Side-chain changes in an antibody Fv directed at a DUF2336 protein

The starting design is an antibody Fv, modelled against a DUF2336 domain-containing protein from Hyphomicrobiales. Residues are numbered sequentially along each chain, not by an antibody convention.

Target: MAGRLPPDDAEMRAVYDGLIAAGVKPEPAPPPAPLVPASISDRQFAQVLALDDVVTKAEALAWAARGELPQTLKDALTEIPEAEGQRFGAEMMLSAATLYERSHPLVPMLGALLGYDAAALDDLWTRGAAL

Starting design: VH: EVQLVESGGGLVQPGRSLRLSCAASGFPFGVGNMHWVRQVPGKGLEWVSGIRINGKSLGYVKSVKGRFTISRDNAKNSLYLQMNSLRAEDTALYYCVKLKLTDDFVPYLSSWGQGTLVTVSS VL: DIQMTQSPSTLSASVGDRVTITCRASQSIKDNLAWYQQKPGKAPKFLIYKASNLARGTPSRFSGSGDGTEFSLTISSLQPDDFATYYCLENNISSYTFGQGTKVEIK

The heavy chain supplies most of the interface. Its CDR-H1 rests on target D75 and A76, while CDR-H2 reaches target D52, D53 and L114 to Y116. CDR-H3 covers a largely nonpolar patch formed by target I80, P81, M109, A112 and L113, beside a salt bridge to target E79. The light chain meets the target around D117 through CDR-L3. All structures here are model-generated, and all binding effects are predicted from them rather than measured.

The first round changes L to R at heavy position 101, where the leucine lies against target P81 and L113. The main point about this mutation is that it is predicted to weaken the interaction greatly. The variant has no reliable binding pose, probably because a charged group is poorly accommodated on a nonpolar patch.

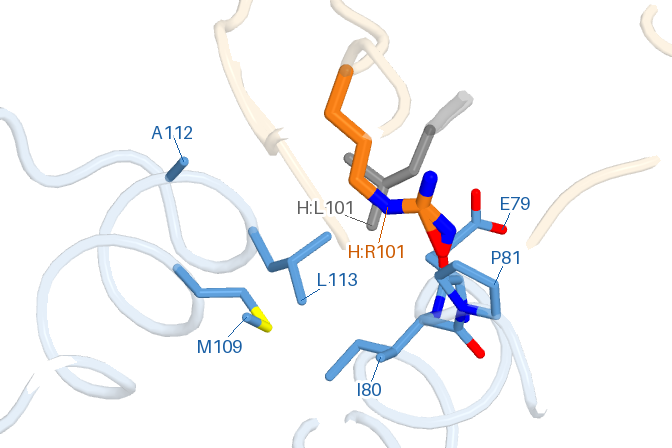
Heavy L to R at position 101 near target P81, M109 and L113, with the old side chain gray, the new one orange and target residues blue. The close-ups each come from a single predicted structure, whose polar contacts are dashed; the discussion ignores those that don't recur across predictions.

The next round changes T to I at heavy position 102, which only grazes target P81. In summary, the prediction is a setback. The isoleucine finds no stable contact, and heavy R52 stops packing on target Y116. The added hydrophobic bulk appears to have nothing to bury itself against.

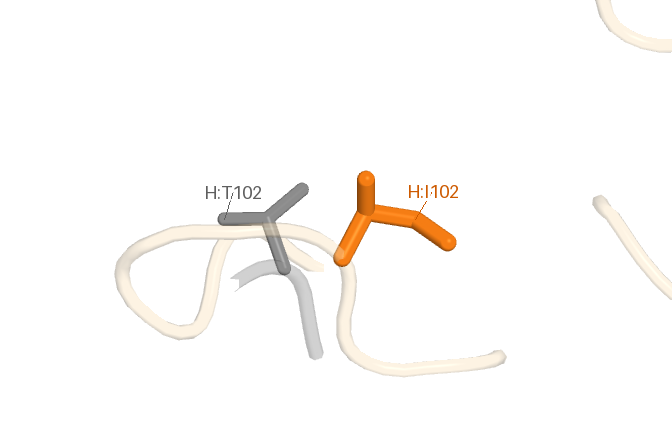
Heavy T to I at position 102, with no target residue near enough to be drawn.

In CDR-L3, light S94 forms a hydrogen bond to target D117. If S is changed to N at this position, binding is likely to be poorer. The asparagine keeps the bond and also packs against D117, so the contacts do not explain the decline.

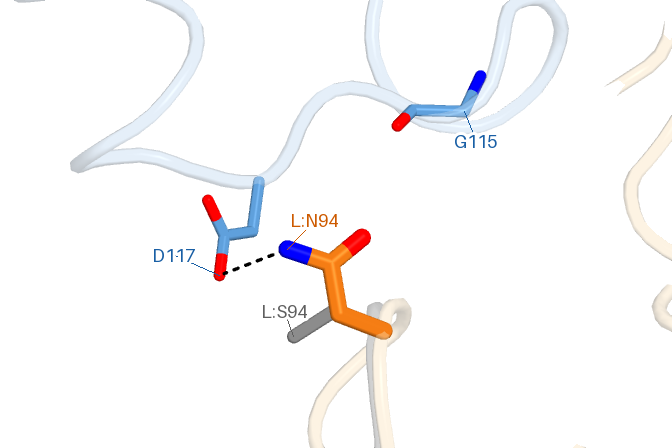
Light S to N at position 94, beside target G115 and D117.

The following round changes G to S at heavy position 30, which lightly brushes target T72. Compared with the starting design, the variant shows a gain in predicted affinity, and it becomes the current lead. The serine itself only skims target D75. Nearby, heavy G32 gives up its backbone hydrogen bond with target L113, and heavy N33 gains a bond to the backbone of target A112. The benefit may therefore come from a resettling of CDR-H1.

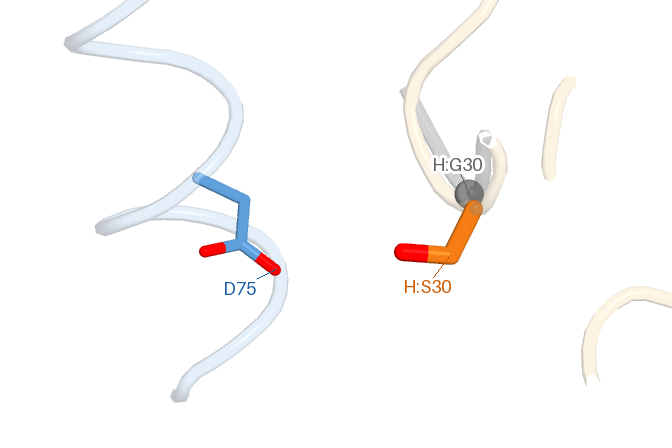
Heavy G to S at position 30, next to target D75.

The neighbouring mutation is V to L at heavy position 31, where the valine sits against target T72, D75 and A76. In silico, affinity falls far below that of the current lead. No dependable pose emerges. Both residues are hydrophobic, so shape is the likely problem: the longer leucine may not fit so close to the target helix.

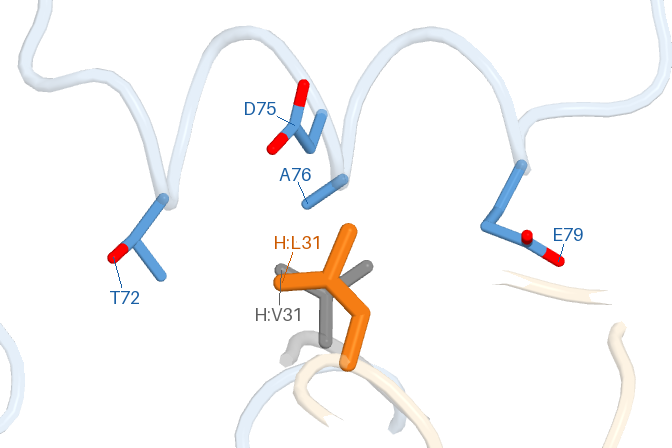
Heavy V to L at position 31, facing target T72, D75 and A76.

In CDR-H2, N is changed to R at heavy position 54. The asparagine bonds to the backbone of target D52 and packs on D53. The mutation is predicted to weaken the interaction severely. The arginine instead bonds to the backbone of target D53 and V54 and lies on V54 and T72, while heavy R52 adds packing on target L114 and a bond to Y116. These gains leave the result unexplained, although the long side chain may fit awkwardly where a short one served.

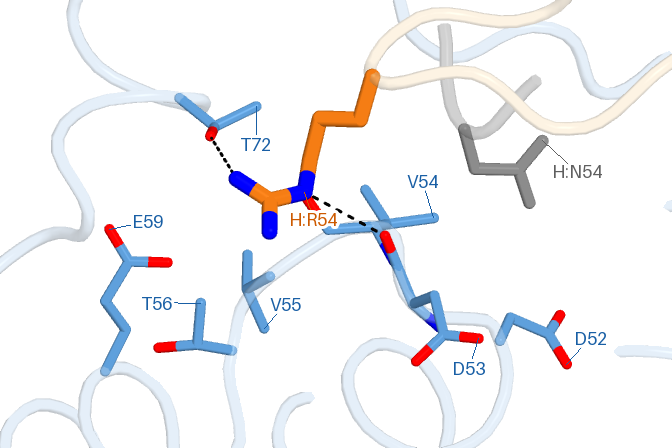
Heavy N to R at position 54, among target D52, D53, V54 and T72.

Another round changes I to V at light position 93, which in the current lead covers target A112, G115 and D117. In brief, the computed change is neutral, and isoleucine stays. The valine keeps those contacts and also touches target Y116, suggesting that either branched hydrophobic residue can fill this site.

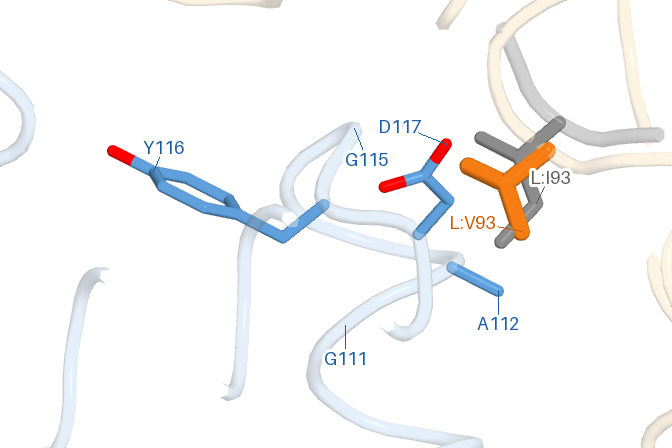
Light I to V at position 93, against target A112, G115, Y116 and D117.

At the base of CDR-H3, heavy K98 forms the salt bridge with target E79. If K is changed to Y here, binding is expected to be much poorer. The variant cannot be placed on the target with confidence. Tyrosine removes the complementary charge and introduces a rigid ring, and either could be responsible.

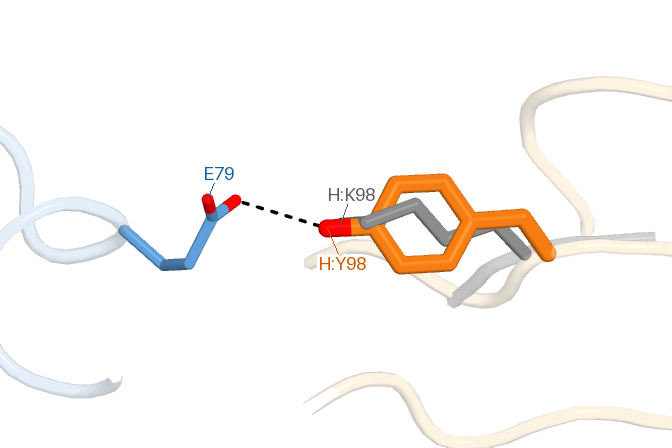
Heavy K to Y at position 98, opposite target E79.

Further along that loop, F is changed to G at heavy position 105, where the ring packs against target I80, P81, Q86 and M109. Relative to the current lead, the binder gains predicted affinity, and the mutation is carried forward. The glycine makes only glancing contact with P81 and M109, but the backbone of heavy D103 now forms a hydrogen bond to target Q86. Removing the ring, or adding flexibility, plausibly lets the loop settle more favorably.

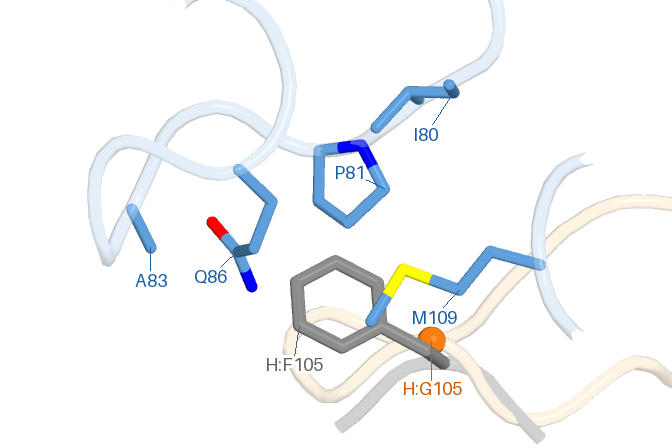
Heavy F to G at position 105, near target I80, P81, Q86 and M109.

The next round combines N to K at heavy position 33 with D to K at heavy position 103. The asparagine bonds to the backbone of target A112, and the aspartate bonds through its own backbone to target Q86. Modelled affinity declines sharply from the current lead. Heavy K33 packs on target A112 and L113 and bonds to the L113 backbone, whereas heavy K103 merely brushes target P81, E84 and Q86. Light S94 gains packing on target D117, but heavy L101 leaves target P81 and heavy P107 leaves target A112. CDR-H3 seems to be dislodged, though neither lysine can be blamed individually.

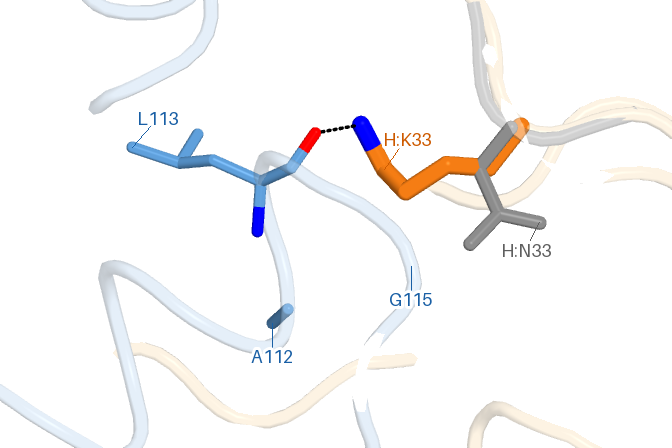
Heavy N to K at position 33, beside target A112, L113 and G115.

Heavy L99 makes only faint contact with target A112, and the following round changes L to R at this position. What matters here is a large predicted weakening of the interaction. The arginine bonds to the A112 backbone, heavy N33 bonds to the target L113 backbone, and light I93 and S94 add packing on target Y116 and D117, respectively. However, heavy L101 loses target P81 and M109, and heavy P107 loses A112. The new contacts apparently cannot repay the lost nonpolar packing.

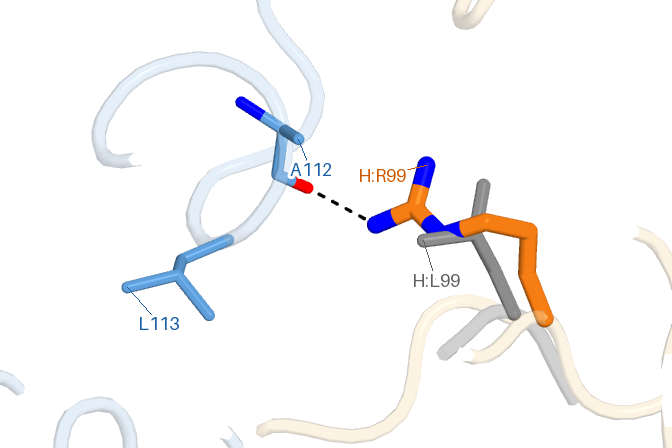
Heavy L to R at position 99, near target A112 and L113.

A paired round changes P to I at heavy position 28, which rests on target D75, and Y to M at light position 96, which has no persistent target contact. Taken together, they are a predicted improvement, and both enter the current lead. The isoleucine still rests on D75, and the methionine makes no lasting contact either. Heavy L58 gains packing on target G115, while heavy N54 loses its packing on target D53. A small shift in seating may be involved, but the credit cannot be divided between the mutations.

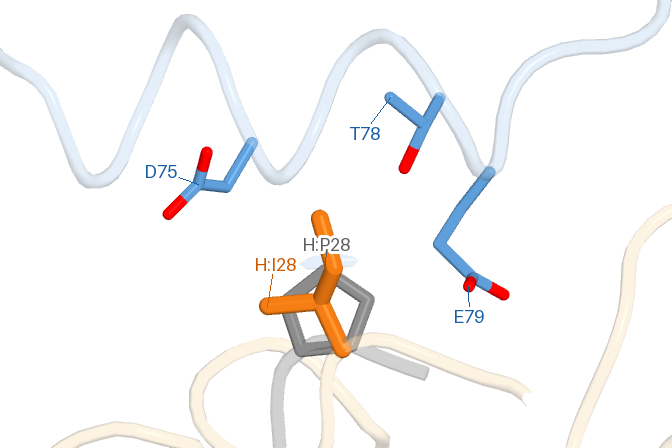
Heavy P to I at position 28, alongside target D75, T78 and E79.

In CDR-H2, N to D at heavy position 54 is combined with L to I at heavy position 58. The original residues bond to the target D52 backbone and pack on target G115, respectively. With both mutations, binding is likely to be poorer. Neither new residue holds a contact. Heavy V31 also leaves target T72, and heavy N33 and R52 lose their bonds to the backbone of target A112 and G115. Repulsion between the new aspartate and target D52 and D53 is plausible, but its effect is not isolated.

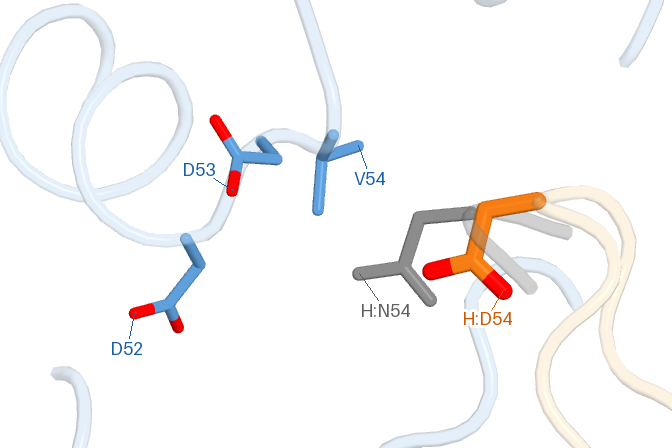
Heavy N to D at position 54, near target D52, D53 and V54.

Returning to heavy position 101, a round changes L to D. The leucine now packs on target I80, P81, M109 and L113. Against the current lead, the variant shows a large loss of predicted affinity. As with arginine, no credible pose is found. That both charges fare badly suggests the site needs a nonpolar side chain.

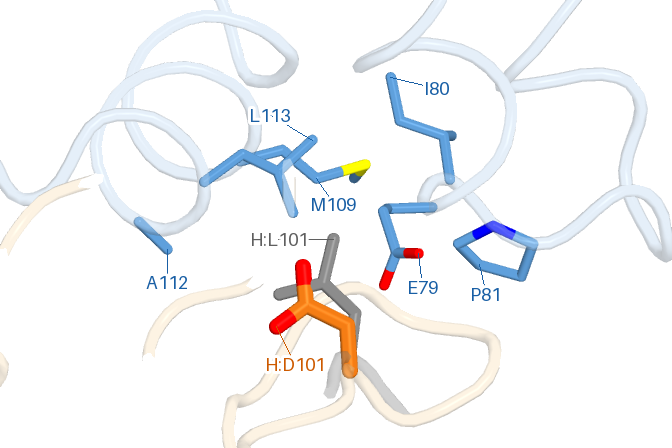
Heavy L to D at position 101, overlaid on the earlier design's pose among target I80, P81, M109 and L113.

A further round changes K to R at heavy position 56, where the lysine has no consistent target contact. In silico, affinity is on par with the current lead, which is retained. The arginine packs on target D52 and forms a salt bridge with D53. Meanwhile, heavy L58 leaves target G115, heavy L101 leaves target P81, and heavy D103 loses its bond to target Q86, so the gains and losses may cancel.

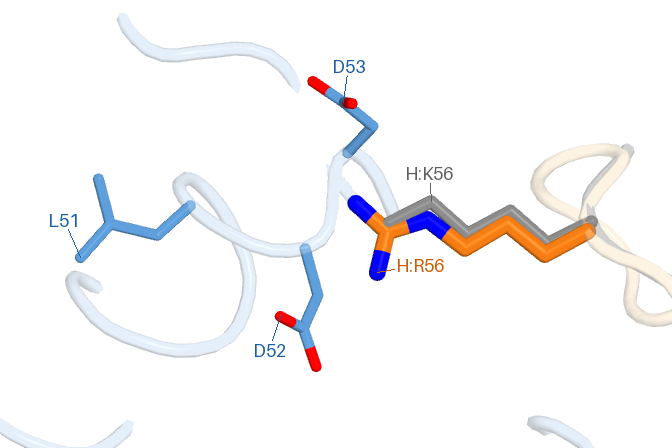
Heavy K to R at position 56, beside target L51, D52 and D53.

The best design overall carries P to I at position 28, G to S at position 30 and F to G at position 105 of the heavy chain, with Y to M at position 96 of the light chain. Its interface is modelled with confidence, and it is predicted to bind far better than the starting design.

Final design: VH: EVQLVESGGGLVQPGRSLRLSCAASGFIFSVGNMHWVRQVPGKGLEWVSGIRINGKSLGYVKSVKGRFTISRDNAKNSLYLQMNSLRAEDTALYYCVKLKLTDDGVPYLSSWGQGTLVTVSS VL: DIQMTQSPSTLSASVGDRVTITCRASQSIKDNLAWYQQKPGKAPKFLIYKASNLARGTPSRFSGSGDGTEFSLTISSLQPDDFATYYCLENNISSMTFGQGTKVEIK

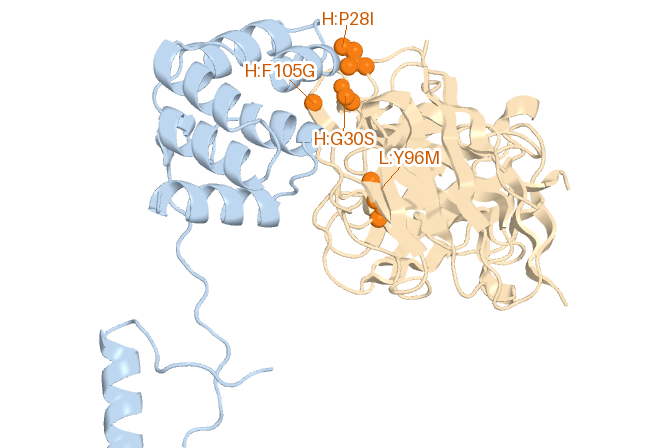
The final complex, with the target pale blue, the binder pale orange and the side chains that differ from the start shown as orange spheres.

For this target, the predictions favor leucine at heavy 101 on the nonpolar patch of target I80, P81, M109 and L113, lysine at heavy 98 opposite target E79, and compact valine at heavy 31 against the helix bearing target D75. Hydrogen bonds from heavy N33, R52 and N54 to the target backbone, and from the heavy D103 backbone to target Q86, surround this core. Light 93 accepts isoleucine or valine, and light 94 prefers serine to asparagine beside target D117. Serine is favored over glycine at heavy 30, and glycine over phenylalanine at heavy 105. The predictions disfavor either charge at heavy 101, arginine at heavy 54 or 99, and added bulk at heavy 31 or 102. They also caution against new polar contacts that cost CDR-H3 its packing on the nonpolar patch.